# Editing a nanobody against the ribonuclease P protein

The target was the protein component of ribonuclease P from Clostridiaceae, and the binder was a 122-residue nanobody, numbered here sequentially rather than by an antibody scheme.

Target sequence: MKETLRLRDKKVFGRIYKKGSSLANKYLVLFFMKNDLDVNRVGFIASKKVGKSTVRNRARRLMKESFRKFEIQLEKGYDIVIIARKNIVDVSGNDVDKAMKHALKKSKLLK

Starting nanobody: QVQLVESGGGSVQPGESLRLSCQASGRSFDDISMAWYRQAPGKQRELVARIYDFGLAIYGDSAWGRFTISRDNTRNTVYLQMTSLNVEDTAVYYCNGAYYDDDDVGKLYDYWGRGTQVTVSS

Backbone model:
Amino acid sequence: MKETLRLRDKKVFGRIYKKGSSLANKYLVLFFMKNDLDVNRVGFIASKKVGKSTVRNRARRLMKESFRKFEIQLEKGYDIVIIARKNIVDVSGNDVDKAMKHALKKSKLLK
Amino acid sequence: QVQLVESGGGSVQPGESLRLSCQASGRSFDDISMAWYRQAPGKQRELVARIYDFGLAIYGDSAWGRFTISRDNTRNTVYLQMTSLNVEDTAVYYCNGAYYDDDDVGKLYDYWGRGTQVTVSS
């Protein structure tokens, strides 16, 4: 049984932006909303403001790798969207881990 | 340091439209998350709209469906297009800009304009 599913549905993204909660820091913005499931779903977004496709792919990979490190500690039953800010590409995975932990903890998603 | 100057306020009748502008200076606009807040007499300041540096906009309940926030990074300006105005929209509207600290990932510096008055009356 997987702990977290991937979220790719644009209708769900829009609902989370409108009705959910958000928390931002230097490198990312975390949007989240309670779902009706017993599992979490997560989406990772890097817009054209972050850069070209190779840069955007790296930004998403950094966030995915960081998120996985905290996955076992997460509260269940949330839809989560994590959006890279422009300057995420200038830093190491260690800096992304600090930003990810900050966002998850402040959002009370981290036990 | 960032300086924010609002303009475009004034008096209008119910049902009319108004466009507010806020010009930023003193720091790269691309790094700033921009927002509009408002405060009516006797009420607390409330979020009207926010636009992140990556372009996504979110709206407060009072603004949803009637107001549109946008930004023009070439002019270092954020806009609030207001339509279908009513008397409850009467308030001072404040521009807000936010930067994040270079060393502390979660530390935020807020900058505020002086505000521009919007009055809706018949």

The site combined a strand surface (target A24, V29, F31, I83), loops (K26, Y27, R85) and helical residues (Y17, K49, K86, H102). All structures and binding effects came from computation, not measurement. At each step, a script edited the best design so far, called the baseline.

## Step 1: Y100S + D102W

Y100S + D102W was expected to weaken the complex greatly. In CDR3, Y100 had rested against target A24, N25, K26 and R85, while D102 formed a salt bridge with K26. The edits removed both ring and charge, and no reliable pose emerged.

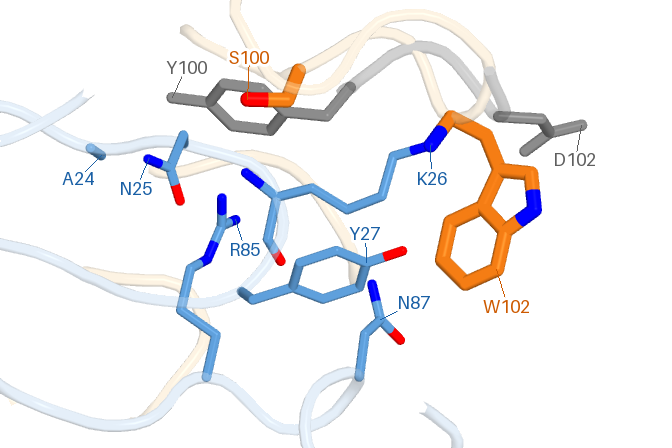
Y100S + D102W near target A24, K26 and R85, with old side chains gray, new ones orange and target residues blue. Each close-up shows one of several predicted models, with close polar atoms joined by dashes; the text counts only contacts that most of the models share.

## Step 2: D31E + D53Q

The predicted effect of D31E + D53Q on target engagement was a large reduction. CDR1's D31 had only grazed target R85, but CDR2's D53 formed a salt bridge with it, which neutral glutamine cannot do. The variant could not be placed confidently.

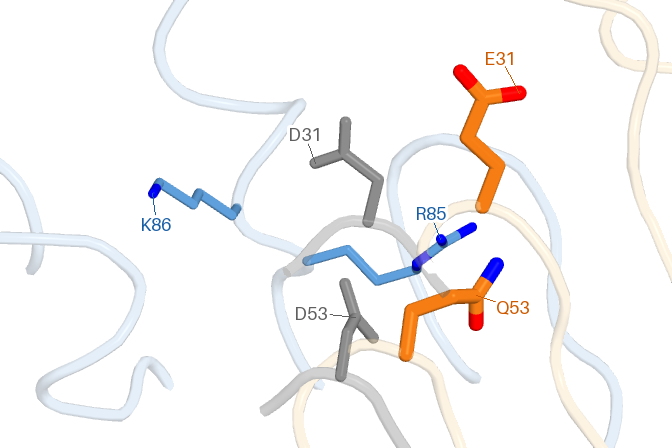
D31E + D53Q beside target R85 and K86.

## Step 3: Y52F + V105Y

Consider Y52F + V105Y, which made modelled binding far worse. Binder Y52 had hydrogen-bonded to target S22, and V105 lay against N25, K26, Y27 and A99. One edit removed a hydroxyl and the other added bulk, but without a dependable pose the cause remained open.

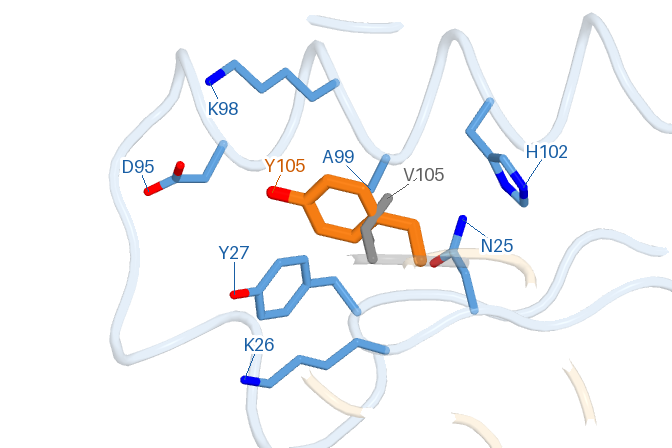
V105Y among target K26, Y27, A99 and H102.

## Step 4: V105I

For V105I, binding was expected to be stronger than the baseline's. Isoleucine kept the backbone hydrogen bond to target K26, gave up N25, and reached K98 and H102. Its extra carbon probably filled the space beside the helix better. Binder S33 also gained a hydrogen bond to target R85. V105I was carried forward.

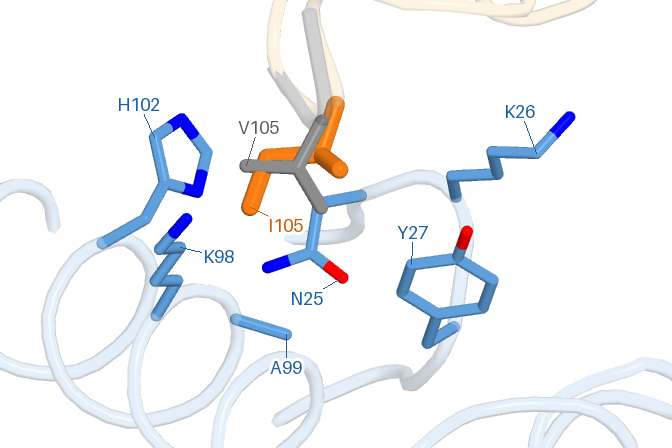
V105I near target Y27, K98 and H102.

## Step 5: L56F + Y100N

Against the baseline, L56F + Y100N ranked far lower for predicted binding. Binder L56 had touched target Y17 and F31, whereas phenylalanine touched only Y17. N100 hydrogen-bonded to target R85 but lost the tyrosine's contacts with A24 and N25. The new bond apparently could not repay the lost packing.

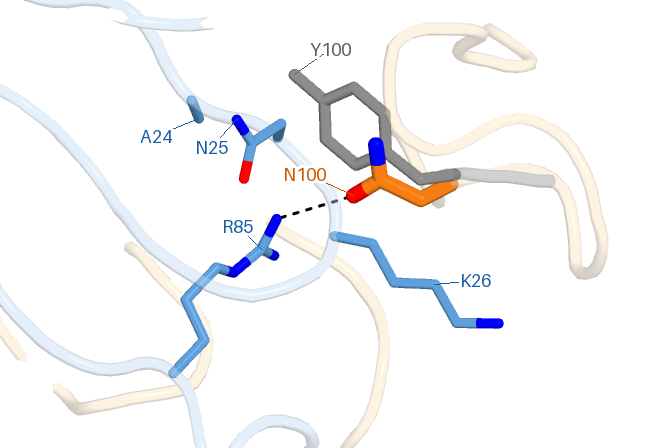
Y100N near target A24, N25, K26 and R85.

## Step 6: D102Q + I105L

D102Q + I105L was predicted to weaken the complex sharply. Q102 made a backbone hydrogen bond to target K26 in place of the salt bridge. L105, branched differently from isoleucine, stopped packing against target K26 and H102. Either charge or shape could have been responsible.

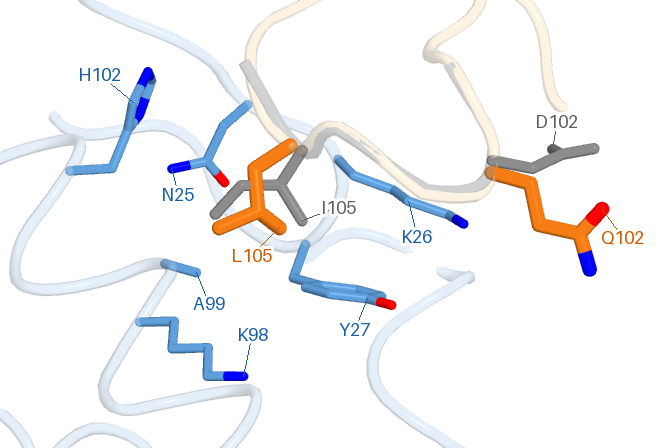
D102Q + I105L around target K26, Y27 and H102.

## Step 7: Y109H

With Y109H, computed target engagement was comparable to the baseline's. Neither side chain made a lasting target contact from this CDR3 position. Binder I105 lost touch with target H102 at no evident cost, and the baseline stayed.

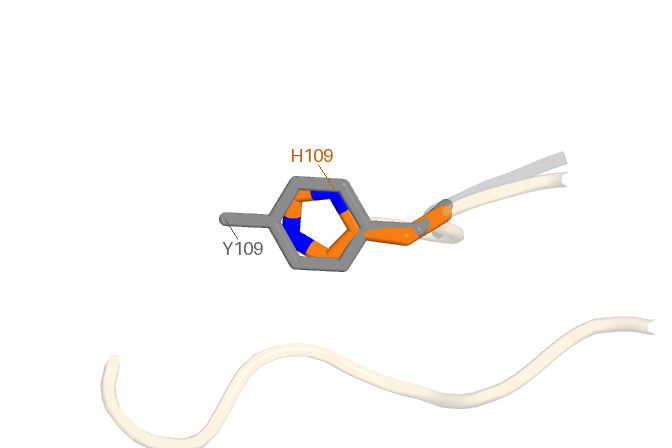
Y109H, with no target residue near enough to draw.

## Step 8: G55D + G106V

Take G55D + G106V, which improved predicted binding. Both glycines had offered little contact. Now D55 in CDR2 formed a salt bridge with target K49, and V106 in CDR3 leaned on target H102.

Elsewhere, binder D101 gained a backbone hydrogen bond to target K26, while Y100 lost packing with target A24, and I105 with H102. The new side chains plausibly outweighed those losses, and both joined the baseline.

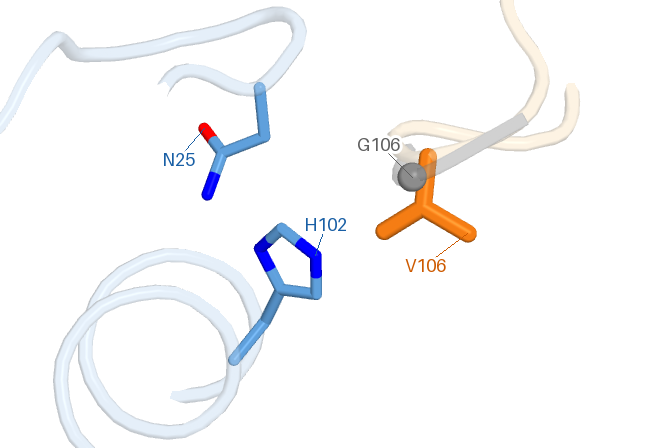
G106V beside target N25 and H102.

## Step 9: I58L + D101W

For I58L + D101W, expected binding was far weaker than the baseline's. Binder I58 had brushed target Y17 and F31, and D101 had a backbone hydrogen bond to K26. Trading an acid for a bulky ring may have disturbed CDR3, but no trustworthy pose was available to show it.

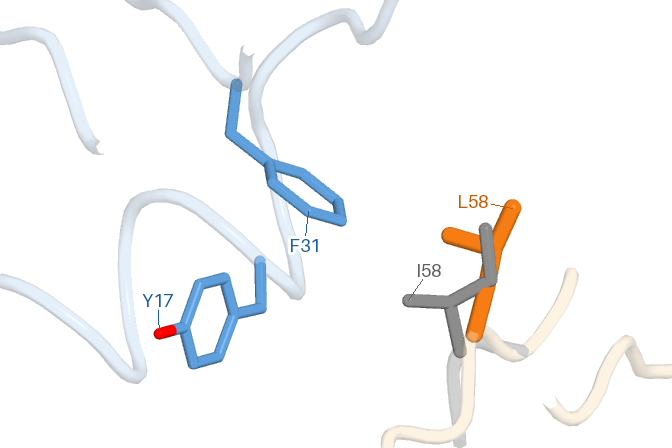
I58L near target Y17 and F31, with the variant laid onto the earlier design's pose.

## Step 10: S33I + Y100F

Compared with the baseline, S33I + Y100F ranked higher for predicted binding. In CDR1, I33 packed against target R85, which serine had scarcely reached. Arginine's long hydrocarbon stem can suit such a nonpolar neighbour. F100 exchanged the hydrogen bond to target A24's backbone for packing against that residue.

Binder D31, Y52 and D102 also gained polar contacts with target R85, S22 and K26, respectively. Both edits were kept.

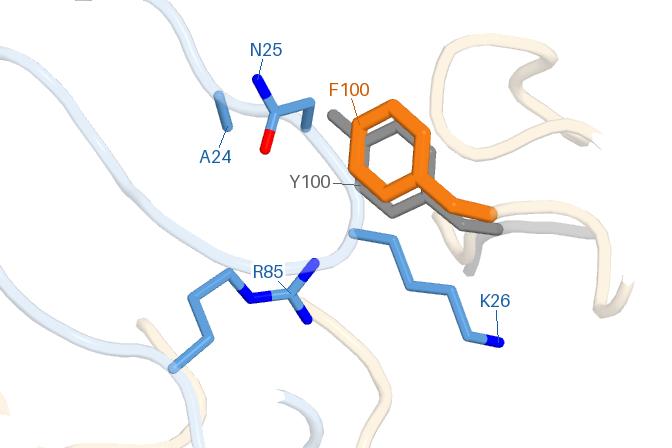
Y100F against target A24, N25, K26 and R85.

## Step 11: D31S + D53F

D31S + D53F was expected to leave the complex much weaker. S31 lost the backbone hydrogen bond to target R85. F53 reached target V29 and I83 but gave up aspartate's salt bridge with R85 and hydrogen bond to the K86 backbone. The ring may also have crowded binder I33 and F54, which both lost contact with R85.

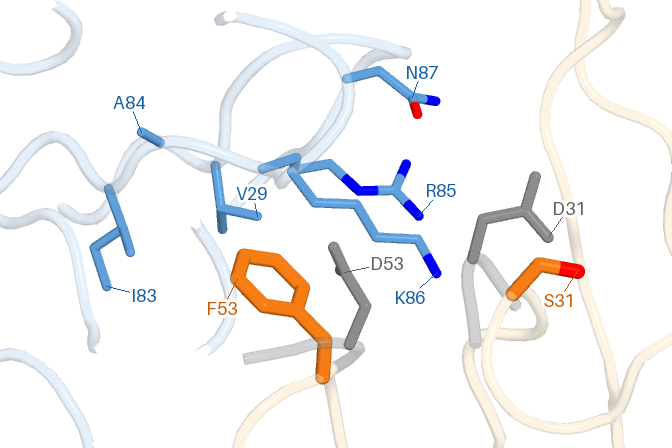
D31S + D53F near target V29, I83, R85 and K86.

## Step 12: D55W

The modelled effect of D55W was reduced target engagement. Tryptophan lay against target K49 but could not pair with its charge, and binder D30 lost its salt bridge with target K86. This single edit suggested that an acid suited position 55 better than a large ring.

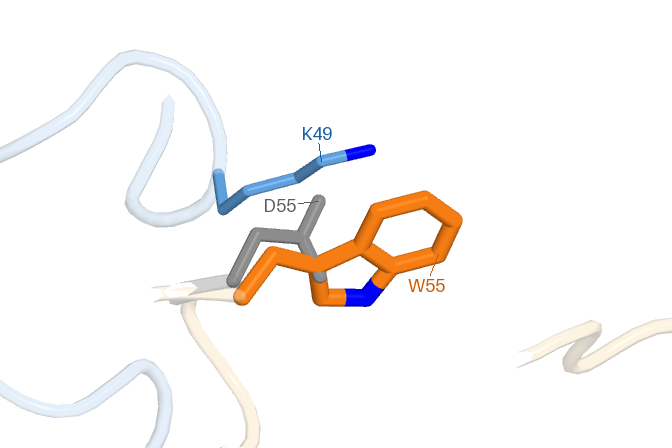
D55W beside target K49.

## Step 13: D53E + Y109H

Consider D53E + Y109H, which left predicted binding about the same. E53 reproduced aspartate's contacts with target R85 and K86, and H109 again had no stable partner. Binder D31 and Y52 lost their hydrogen bonds to the target without a clear penalty. Neither edit was adopted.

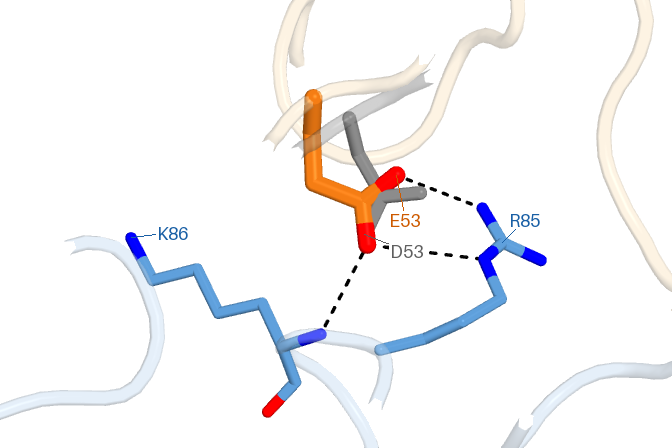
D53E beside target R85 and K86.

## Step 14: D53E + L108P

For D53E + L108P, binding was expected to be on par with the baseline's. Glutamate again held target R85 and K86, while binder position 108 made no persistent contact either way. F100 gained a backbone hydrogen bond to target K26, but other contacts lapsed, including binder D55's salt bridge with target K49. The baseline was unchanged.

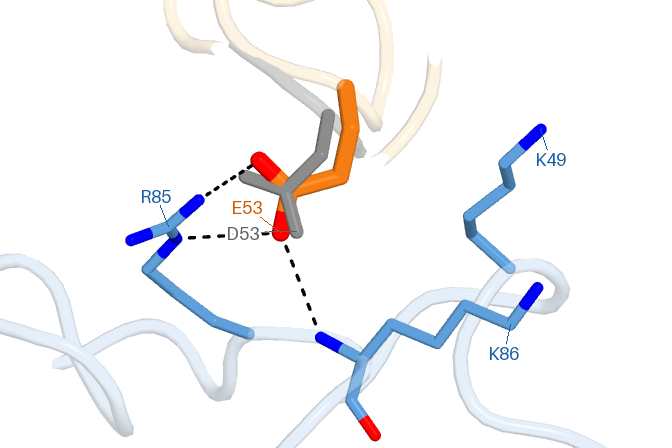
D53E with target K49, R85 and K86.

## Step 15: D53Q

Set against the baseline, D53Q ranked far lower for computed binding. Glutamine still touched target R85, but the salt bridge vanished and its hydrogen bond moved from the K86 backbone to that of A84. Binder D30's salt bridge with target K86 also disappeared. Since similarly sized glutamate had been tolerated, the missing negative charge was the likely cause.

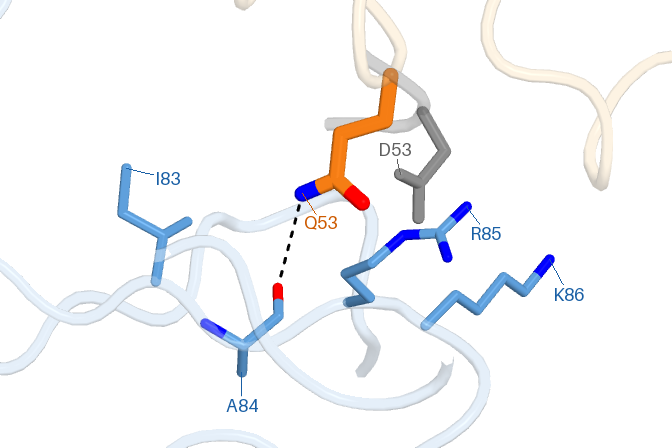
D53Q near target A84, R85 and K86.

## Step 16: I33K + F100Q

I33K + F100Q was predicted to weaken the complex severely. K33 lost the packing against target R85, perhaps through repulsion between like charges. Q100 hydrogen-bonded to target K26's backbone but abandoned A24, N25 and R85. Every polar, nonaromatic replacement at binder position 100 had fared badly, though always alongside another edit.

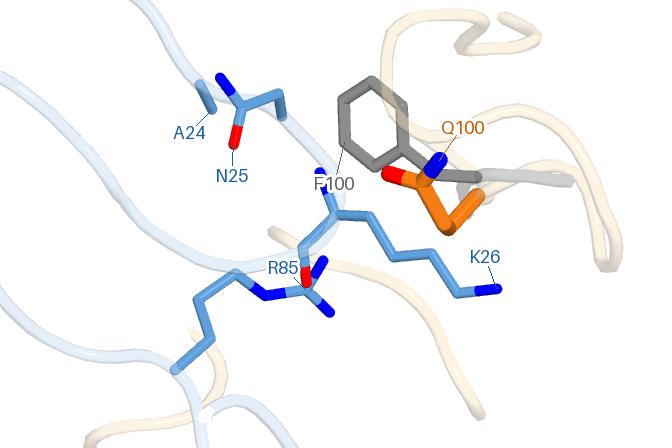
F100Q near target A24, N25, K26 and R85.

## Step 17: F100Y + I105F

With F100Y + I105F, predicted target engagement was similar to the baseline's. Y100 restored the hydrogen bond to target A24's backbone, and F105 added contacts with target N25 and H102, while binder D102 lost its salt bridge with target K26. Both positions apparently accepted these rings, but neither edit was kept.

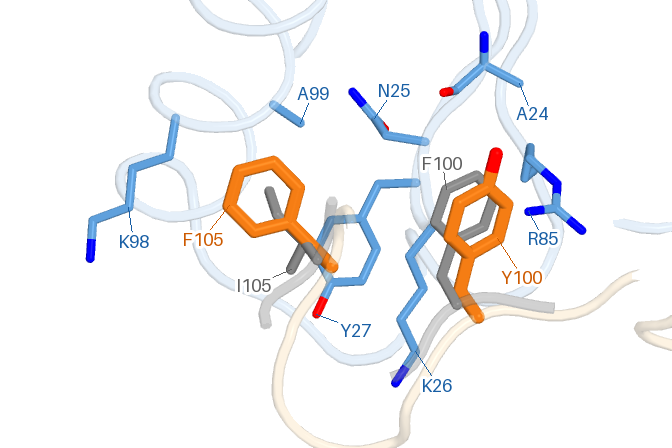
F100Y + I105F around target A24, K26, Y27 and R85.

## The resulting design

The best design came from step 10 and carried S33I + G55D + Y100F + V105I + G106V. Its predicted binding was far better than the starting nanobody's, with a confidently modelled interface.

Final nanobody: QVQLVESGGGSVQPGESLRLSCQASGRSFDDIIMAWYRQAPGKQRELVARIYDFDLAIYGDSAWGRFTISRDNTRNTVYLQMTSLNVEDTAVYYCNGAYFDDDDIVKLYDYWGRGTQVTVSS

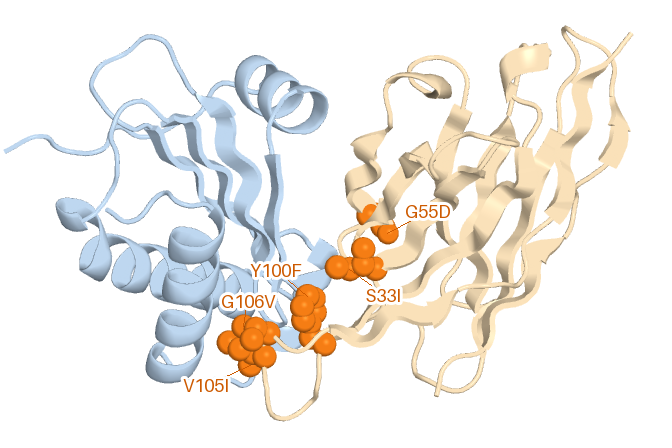
The final complex, with the target pale blue, the binder pale orange and side chains that differ from the start as orange spheres.

## What this target wanted from a binder

The predictions favored acids facing the target's basic residues. The clearest case was binder position 53, opposite target R85, where aspartate or glutamate served. Binder D55, D30 and D102 paired with target K49, K86 and K26, respectively, although those bridges came and went between models.

They also favored close packing: phenylalanine or tyrosine at binder position 100, and isoleucine over valine at 105, where phenylalanine also seemed acceptable. Binder I33 against target R85 and V106 against target H102 each arrived in a favorable pair. Binder Y52, F54 and L56 covered target V29, F31 and I83, while positions 108 and 109 offered little.

The edits to avoid, by these predictions, were neutralizing binder position 53 and putting tryptophan at 55. On evidence from paired edits only, they also disfavored replacing the ring at 100 with a polar, nonaromatic side chain, removing the acids at 101 and 102, or placing lysine at 33.